# Nanobody Side Chains on a Basic Patch of Shikimate Kinase

One aspartate stands out on this surface: it is the only acidic residue in a site crowded with arginines and lysines. The target is shikimate kinase from an unclassified member of the Elusimicrobiota, and the binder is a nanobody. Both are numbered sequentially along the chain shown.

Target sequence: MAQTDKKTPAGLNVYLIGFMGSGKTAAGRALAKKLGVPFADTDLLIRKLSGLGPAAFIKKRGLRSFRRAERSVFRAAARSGGRVIALGGGLMPIEPLRPLFKKSGITVCLECGETVLFKRLKKNLSRRPLLGCGPEQARRTIKRLLKKRRPYYRRADLTVNTSDLRPEKTAEKIKKLLKL

Starting binder sequence: DVQLVESGGGSVQAGGSLRLSCAASGKTGLIKGMGWFRQAPGKEREGVAAGHIYRGTTYYADSVKGRFTVSLDNAENTVYLQMNSLKPEDTALYYCAARLINDGPGLSAEEYDYWGQGTQVTVSS

Folding the sequences together gives this model.
């Protein structure tokens, strides 16, 4: 089985960053399949290791502990290379993680409009501890967090607007932009 | 490691054109941006033009906007600098550089991890 045509650029990881609800996991799985490489998701890795999803983990052990767990699973997952990795919201290509991102992979930000994000997120607000209670508070929180995070998302190597794209189309667009 | 080899330098009269090339070899998959710098005698090295490998975004020093164009060929790991309407003040040793990160314009030498040996451009009156 030849693997030379089903690899990431230069054996680097492809990191998907972006706001919750931007489609990182679904697009990441589709992209990994198209490239013939493994897929990892840092939130899913934390669940596998701790038995707790993000909301439950934060409620039981606190946000600071969750951010530490994110960094730990990221460092472990990033070590291998040649993977598509969907990153939790605390994993940005800024200090102190910038050297690892610089040396191990290519970052792709999945950008999605505020209105589309709200529509996707309001369906399961109980699983979104950072958005608060209720649709109005969630919408205000989404707007505030997007504004705060925008400078960090702009540090990605690529940005792909996913507002009108299904996961398979997002993956096709990323593959094309990576020139694979 | 990455090696950078510049070519295309030379002498030209004011108003003329030159095209510089820089071929990258080695572990080129790590490169996310490439740029051109220049240094005239007695002056500090200054950023001229830079490009982002994946986005294709380009940045230029004010002194060369409209006259110089940087372009990137990812398939050949090569960056080009097209220099038109050359002036005597463009006379300098021109360096190709590569960086492993792409936030910001890329006109600051401190952001670059690899450097070529330079190619001389001389513009006479």
């Amino acid at each position: 089985m030849a693997q030379t045509d089903k690899k990431t650029p230069a054996g680097l990881n492809v990191y998907l960053i972006g706001f919750m609800g931007s489609g990182k996991t679904a697009a990441g799985r589709a992209l990994a399949k198209k490239l013939g490489v493994p897929f990892a998701d840092t939130d899913l890795l934390i669940r596998k290791l701790s038995g707790l999803g993000p909301a439950a983990f934060i409620k039981k052990r606190g946000l600071r502990s969750f951010r530490r767990a994110e960094r730990s699973v990221f460092r472990a997952a990033a070590r291998s290379g040649g993977r598509v990795i969907a990153l939790g919201g605390g994993l940005m290509p800024i200090e102190p993680l910038r050297p690892l991102f610089k040396k191990s992979g290519i970052t792709v930000c999945l950008e999605c409009g505020e209105t589309v994000l709200f529509k996707r997120l309001k369906k399961n607000l109980s699983r979104r501890p950072l958005l608060g209670c209720g649709p109005e508070q969630a919408r205000r929180t989404i707007k505030r967090l997007l504004k705060k995070r925008r400078p960090y998302y702009r540090r990605a190597d690529l940005t792909v607007n996913t507002s009108d794209l299904r996961p398979e189309k997002t993956a096709e667009k990323i593959k094309k932009l990576l020139k694979l | 490691d990455v090696q950078l080899v510049e070519s295309g330098g030379g002498s030209v009269q004011a108003g003329g054109s030159l095209r510089l090339s820089c071929a990258a070899s080695g572990k080129t998959g790590l490169i996310k941006g490439m740029g051109w710098f220049r240094q005239a005698p007695g002056k500090e090295r200054e950023g001229v033009a830079a490009g982002h490998i994946y986005r294709g975004t380009t940045y230029y020093a004010d002194s060369v906007k409209g006259r110089f164009t940087v372009s990137l060929d990812n398939a050949e790991n090569t960056v080009y600098l097209q220099m038109n309407s050359l002036k005597p003040e463009d006379t300098a040793l021109y360096y190709c550089a590569a960086r492993l990160i792409n936030d910001g314009p890329g006109l600051s030498a401190e952001e670059y991890d690899y450097w070529g040996q330079g190619t001389q451009v001389t513009v006479s009156s």

The aspartate is the target's D157. Around it lie the target's basic residues R98, K102, K103, R154 and R155, and a hydrophobic area that includes I106, L158 and L178. In the starting model, the binder's K32 paired with D157, its acidic D103 and D113 faced the basic residues, and its Y54 covered the hydrophobic area.

Structures and outcomes alike were computed: each result is a predicted change in binding, and none was measured. Each step is judged against the parent sequence, meaning the best-ranked design so far, and mutations were carried forward only when the prediction improved.

## 1. K32R and L100F

K32, in CDR1, used its side chain to hydrogen-bond to the backbone of the target's G105, and it formed a salt bridge with D157. L100, in CDR3, lay against the target's K102. The mutations K32R and L100F changed both together.

The binder with this pair was predicted to be a weaker hit than the parent sequence, which was retained. The model gave no trustworthy placement for either new side chain. Arginine keeps lysine's positive charge, so lost charge is an unlikely cause; the greater bulk of both replacements may have mattered, but the two effects cannot be separated.

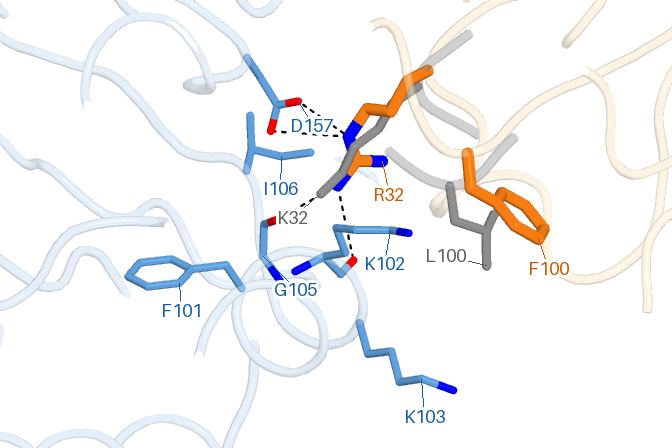
Close-up of K32R and L100F near the target's K102, G105 and D157, with the old side chains gray, the new ones orange and the target's residues blue. In every panel, a dashed line is a polar contact in that particular model; the text counts only contacts that most of the models share.

## 2. L100T and I101G

L100 again started against the target's K102. Its neighbor I101 packed against the target's R98 and K102. L100T and I101G trimmed both side chains.

Against the parent sequence, the pair was predicted to leave the binder about unchanged, and it was not adopted. Neither new residue had a reliable modelled position. Both mutations remove hydrophobic surface, so the original packing here was perhaps contributing little, though opposing effects could also have canceled.

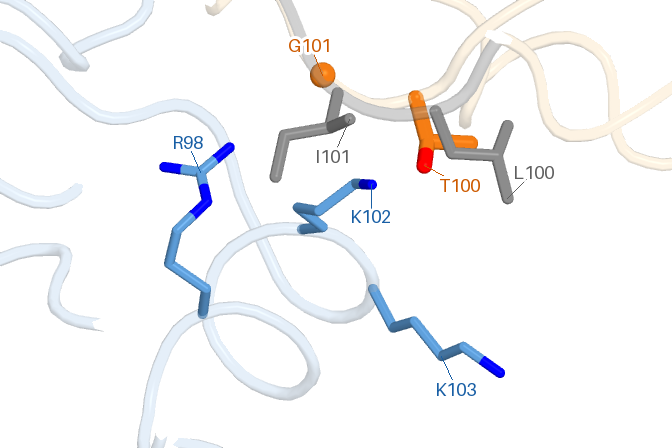
Close-up of L100T and I101G beside the target's R98, K102 and K103.

## 3. I101D

This step returned to I101 alone, with its packing against the target's R98 and K102, and replaced it with an acid.

The binder was altered by I101D, and its predicted grip on the target was thereby tightened. The mutation entered the parent sequence. D101 formed salt bridges with the target's R98 and K102 while still packing against K102. The likely reason is charge: an acid suits a basic neighborhood.

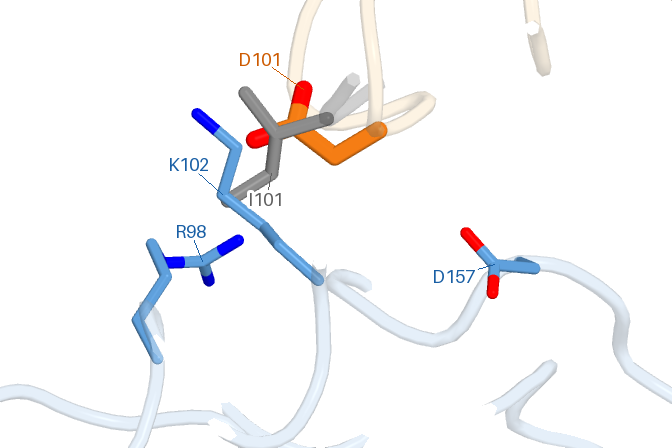
Close-up of I101D with the target's R98, K102 and D157.

## 4. R55K

R55, in CDR2, used its side chain to hydrogen-bond to the backbone of the target's R154, A156 and D157. R55K kept the positive charge on a different side chain.

The binder with R55K was predicted to be a comparable hit to the parent sequence, so R55 stayed. K55 made only slight contact with the same stretch of the target. The weaker contacts would suggest a loss that the prediction did not show, and the model does not explain why.

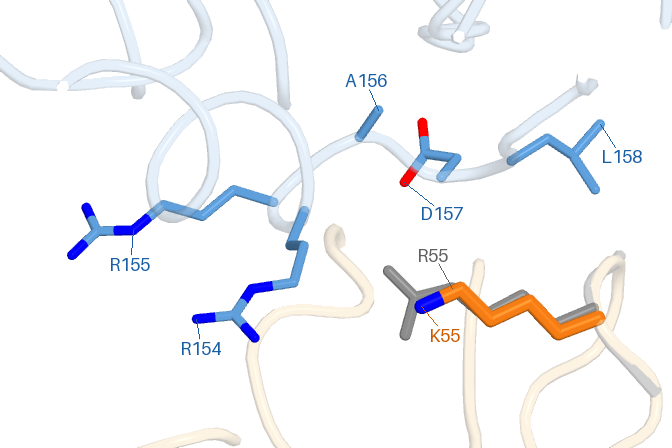
Close-up of R55K near the target's R154, A156, D157 and L158.

## 5. R55K and D101L

R55K was tried again, now alongside D101L. The parent's R55 held the target's backbone at R154, A156 and D157, while D101 made its salt bridges with R98 and K102.

Against the parent sequence, the pair was predicted to leave the nanobody a far better binder, and both mutations were carried forward. K55 packed against the target's L158, and L101 against K102. Elsewhere, the backbone of the binder's N102 gained a hydrogen bond to D157, and the binder's D113 packed against K102, while K32 lost its salt bridge with D157. Because R55K alone had made no clear difference, the gain probably required D101L, either by itself or in combination with K55. Leucine gave up charge for hydrophobic packing, so charge was evidently not the only route to a better prediction at this position.

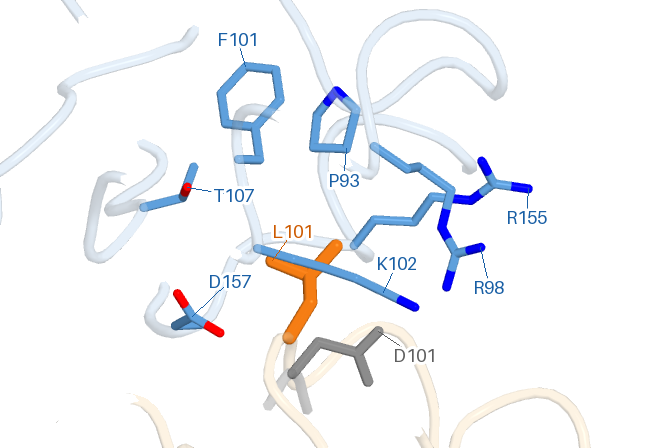
Close-up of D101L with the target's R98, F101, K102 and D157.

## 6. Y54H

Y54, in CDR2, packed against the target's P9, I106, L158 and L178. Y54H put a smaller, more polar ring in its place.

The binder was altered by Y54H, and its predicted grip on the target was thereby greatly loosened. The parent sequence stood. H54 had no dependable modelled position. Histidine's smaller size and greater polarity probably suit these hydrophobic neighbors less well.

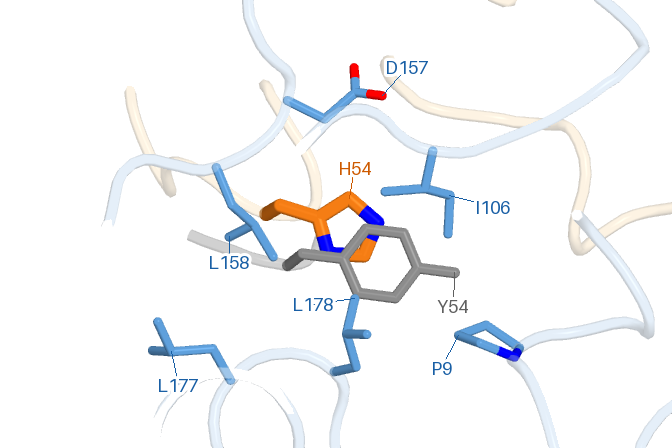
Close-up of Y54H among the target's P9, I106, L158 and L178.

## 7. G29K and Y54R

G29, in CDR1, only grazed the target's A10 and L12. Y54 still covered the hydrophobic area around I106, L158 and L178. G29K and Y54R introduced a positive charge at each position.

The binder with both mutations was predicted to be a far weaker hit than the parent sequence, and neither was kept. No firm pose emerged for K29 or R54. A charged arginine is a poor match for Y54's hydrophobic surroundings, which may account for much of the loss, but G29K could have contributed.

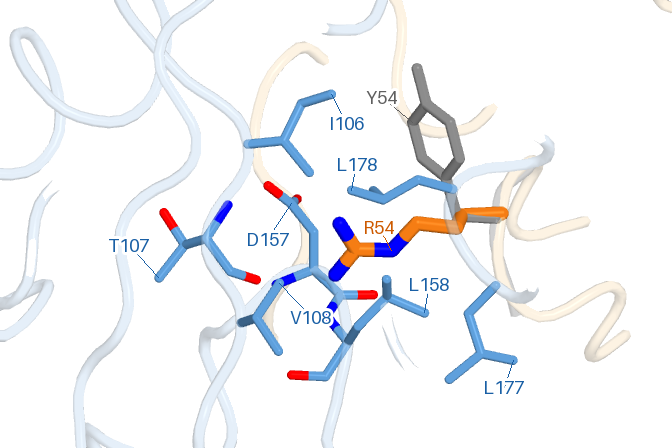
Close-up of Y54R laid onto the earlier design's pose, near the target's I106, L158 and L178.

## 8. L30W and I53R

L30, in CDR1, packed against the target's K103. I53, in CDR2, made a hydrogen bond to the target's K179 through its own backbone. L30W and I53R replaced them together.

Against the parent sequence, the pair was predicted to leave the nanobody a better binder, and both mutations were adopted. W30 still packed against K103, whereas R53 found no steady partner. The binder's K32 regained its salt bridge with D157, and H52 and Y54 now packed against that residue too, although N102 lost its backbone hydrogen bond there. Tryptophan's broad aromatic surface may suit K103 better than leucine did, but the contribution of I53R was not isolated.

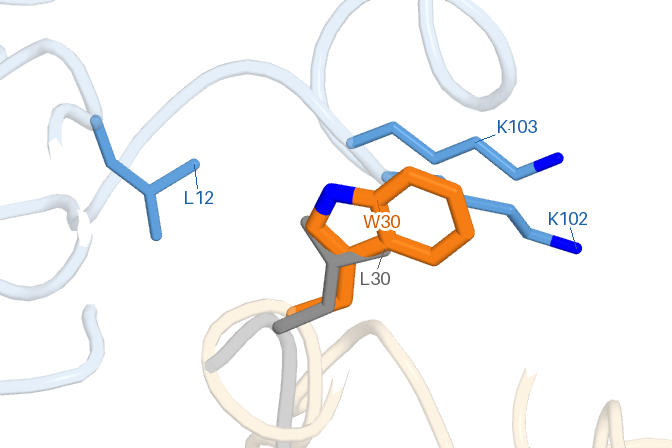
Close-up of L30W with the target's L12, K102 and K103.

## 9. D113Y

D113, in CDR3, formed a salt bridge with the target's K102. D113Y swapped the acid for a neutral aromatic residue.

The binder was altered by D113Y, and its predicted grip on the target was thereby much loosened. D113 was retained. Y113 could not be placed with confidence. Tyrosine lacks the negative charge that paired with K102, and this is the likeliest reason for the drop.

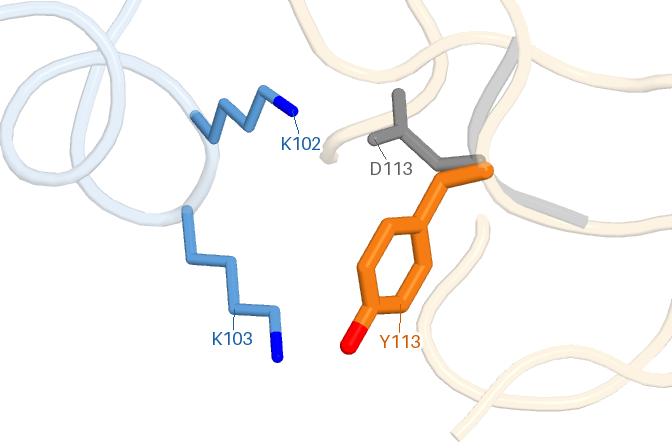
Close-up of D113Y laid onto the earlier design's pose, beside the target's K102 and K103.

## 10. L101W and N102W

The binder's L101 packed against the target's R98, F101 and K102. Its neighbor N102 used its side chain to hydrogen-bond to the backbone of the target's R155 and A156, and also packed against R155. L101W and N102W made both residues tryptophan.

The binder with the two tryptophans was predicted to be a far weaker hit than the parent sequence, which was left as it was. Neither tryptophan settled into a credible pose. Tryptophan is much bulkier than either original residue and lacks asparagine's amide group; crowding, lost hydrogen bonding or both may be responsible.

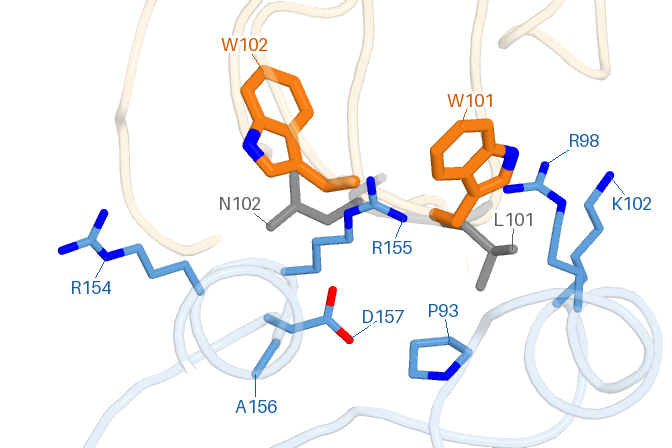
Close-up of L101W and N102W laid onto the earlier design's pose, near the target's R98, K102, R155 and A156.

## 11. L100I and D103T

L100 now packed against the target's K102 and K103, and the binder's D103 formed a salt bridge with R98. L100I made a subtle change of shape, while D103T removed a charge.

Against the parent sequence, this pair was predicted to leave the nanobody a far poorer binder, and it was dropped. The model offered no secure position for I100 or T103. Losing the negative charge opposite R98 is the more obvious suspect, though the pair does not isolate it.

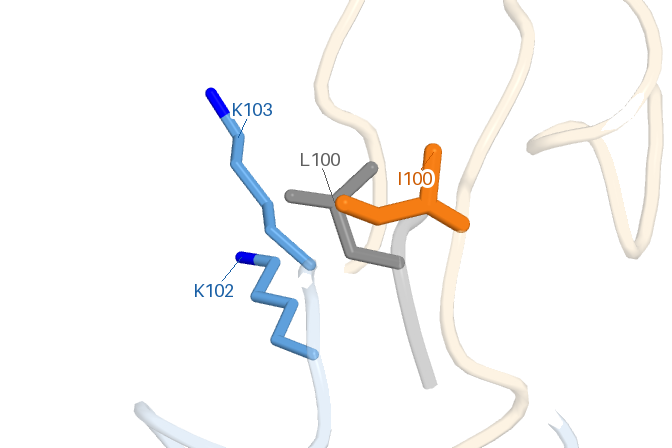
Close-up of L100I beside the target's K102 and K103.

## 12. K32I

K32 hydrogen-bonded through its side chain to the backbone of the target's G105, packed against I106 and D157, and formed a salt bridge with D157. K32I substituted a hydrophobic side chain.

The binder was altered by K32I, and its predicted grip on the target was thereby severely loosened. Lysine was kept. I32 had no reliable pose. Isoleucine can neither carry the charge nor make the side-chain hydrogen bond, a plausible cause of the loss.

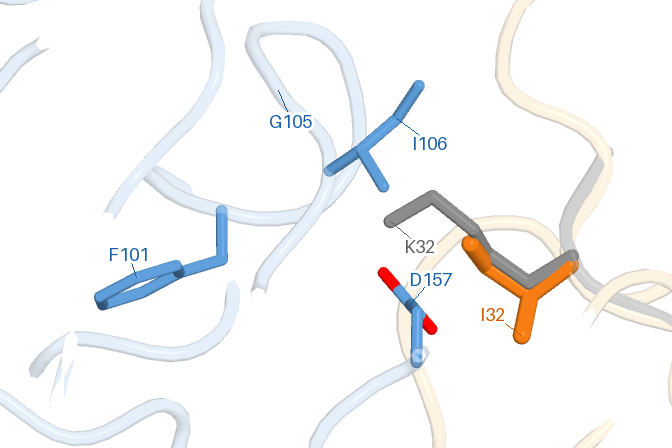
Close-up of K32I laid onto the earlier design's pose, near the target's G105, I106 and D157.

## 13. K55D and L101D

K55 now used its side chain to hydrogen-bond to the backbone of the target's R154 and A156, and it packed against D157. L101 remained against R98, F101 and K102. K55D and L101D made both positions acidic.

The binder with the two acids was predicted to be a far weaker hit than the parent sequence, and neither was taken up. Both new side chains lacked a trustworthy placement. D55 would bring a negative charge near the target's own acid, D157, so repulsion is a reasonable suspicion. The share due to L101D is unknown.

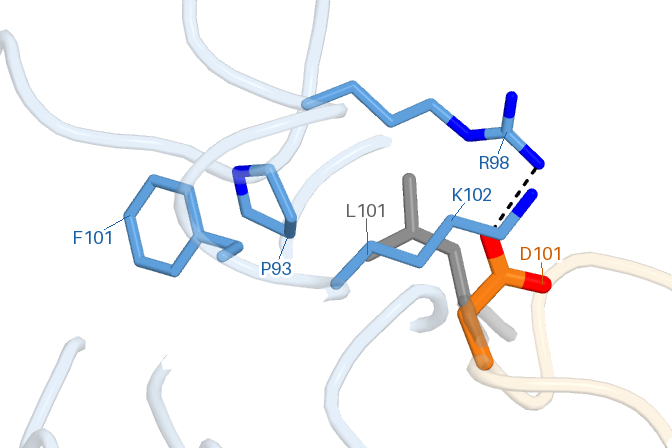
Close-up of L101D with the target's R98, F101 and K102.

## 14. K32R

K32 still bonded to the backbone of G105 and paired with D157. K32R tested arginine at this position on its own.

Against the parent sequence, K32R was predicted to leave the nanobody a far poorer binder, so lysine remained. R32 was not confidently placed. Since arginine preserves the positive charge, charge alone appears insufficient here; its larger, differently shaped end group may fit less well.

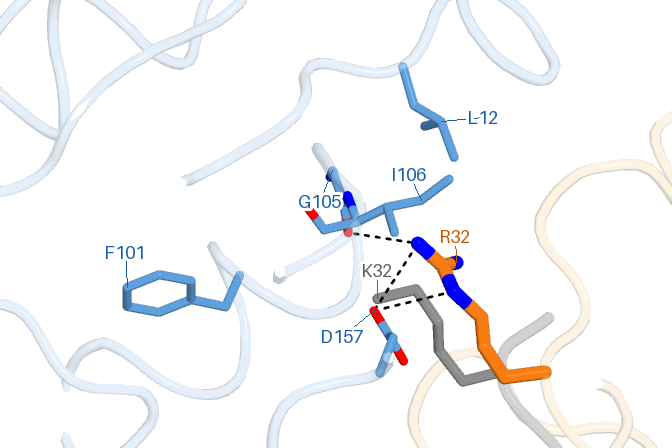
Close-up of K32R near the target's G105, I106 and D157.

## 15. W30Y

W30 packed against the target's K103. W30Y exchanged it for a smaller aromatic residue.

The binder was altered by W30Y, and its predicted grip on the target was thereby loosened, plainly but not drastically. W30 was kept. Y30 packed against L12 as well as K103, yet the binder's N102 lost its side-chain hydrogen bonds to the backbone of R155 and A156. Those losses may outweigh the added contact with L12.

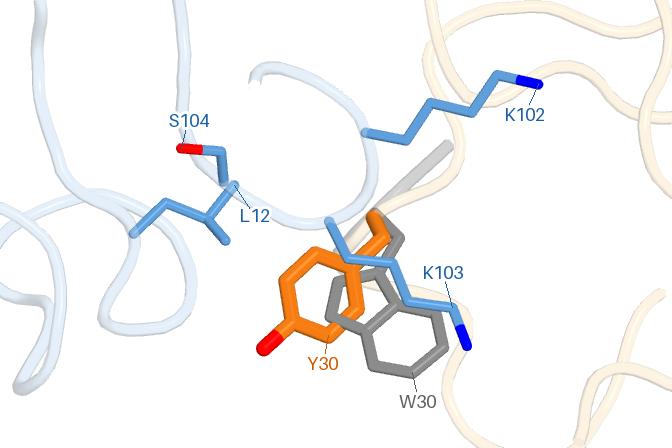
Close-up of W30Y with the target's L12, K102 and K103.

## 16. G29L and W30E

G29 lightly touched the target's A10 and L12, next to W30 on K103. G29L added bulk, and W30E replaced the aromatic ring with an acid.

The binder with both mutations was predicted to be a far weaker hit than the parent sequence, which did not change. L29 and E30 were left without a dependable pose. Glutamate's charge could in principle attract K103, but it evidently did not make up for the loss of tryptophan's aromatic surface and whatever G29L contributed.

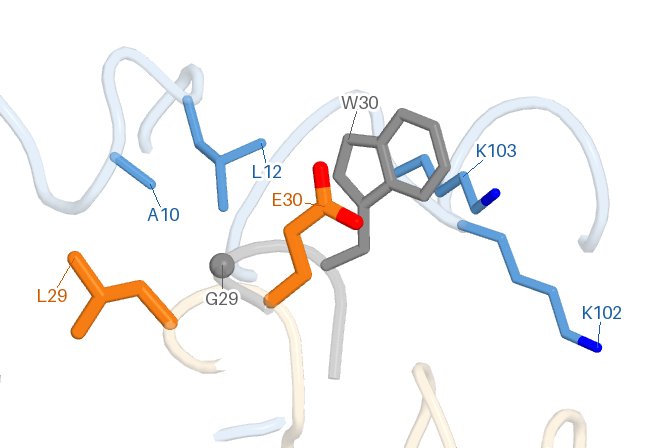
Close-up of G29L and W30E near the target's A10, L12 and K103.

## 17. D103R

The binder's D103 formed a salt bridge with the target's R98. D103R reversed its charge.

Against the parent sequence, D103R was predicted to leave the nanobody a far poorer binder, and D103 was retained. R103 had no well-supported position. An arginine facing R98 would set two positive charges against each other, so repulsion probably explains the result.

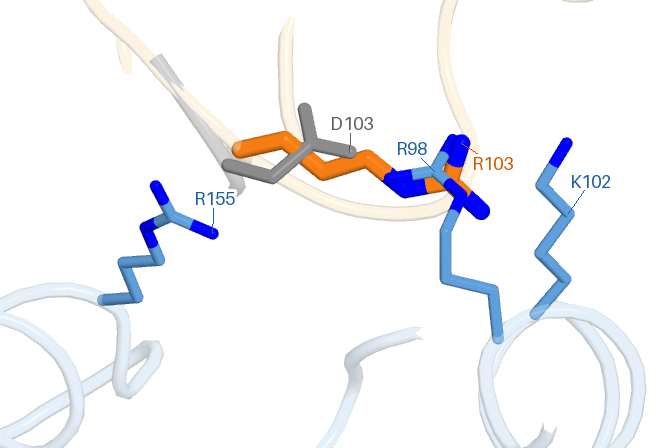
Close-up of D103R laid onto the earlier design's pose, near the target's R98, K102 and R155.

## The Final Design

The best-ranked design was the parent sequence left after step 8. It differs from the start by L30W, I53R, R55K and I101L, and it was predicted to bind far better than the start. Its modelled interface carries moderate confidence.

Final binder sequence: DVQLVESGGGSVQAGGSLRLSCAASGKTGWIKGMGWFRQAPGKEREGVAAGHRYKGTTYYADSVKGRFTVSLDNAENTVYLQMNSLKPEDTALYYCAARLLNDGPGLSAEEYDYWGQGTQVTVSS

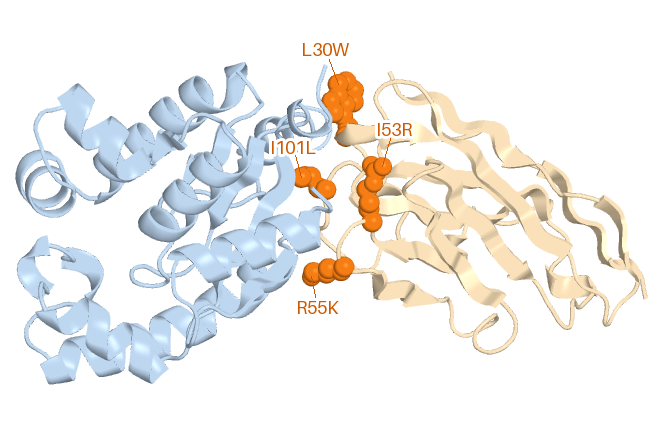
The whole final complex, with the target pale blue, the binder pale orange and the side chains that differ from the start shown as orange spheres.

## What This Target Wants from a Binder

The predictions favor a binder that matches the target's charges and also covers its hydrophobic area. At position 32 they favor lysine, which reaches both G105 and D157. Isoleucine and arginine each fared far worse there, so positive charge alone is not enough.

Acids are favored at 103 and 113, opposite the target's R98 and K102. Reversing the charge at 103, or removing it at 113, was predicted to be very costly. At 54, tyrosine is favored against I106 and L158; histidine did far worse alone, as did arginine alongside G29K.

Position 101 is subtler. Aspartate improved on isoleucine, and leucine did better still when joined by R55K. Tryptophan and a return to aspartate both fell in paired changes, so neither loss can be pinned on this position. Leucine at 100 and asparagine at 102 are sensible to keep, but neither was tested alone. At 55, lysine matched arginine in one background, while aspartate failed only as part of a pair.

At position 30, tryptophan is favored over tyrosine on K103. Its advantage over leucine is less certain because it arrived with I53R, whose own value is unknown.

The changes to avoid are positive charge facing R98, loss of the acid facing K102, and polar replacements for Y54. Extra bulk at 29, 101 or 102 also calls for caution, since it appeared only in paired changes that were predicted to do far worse.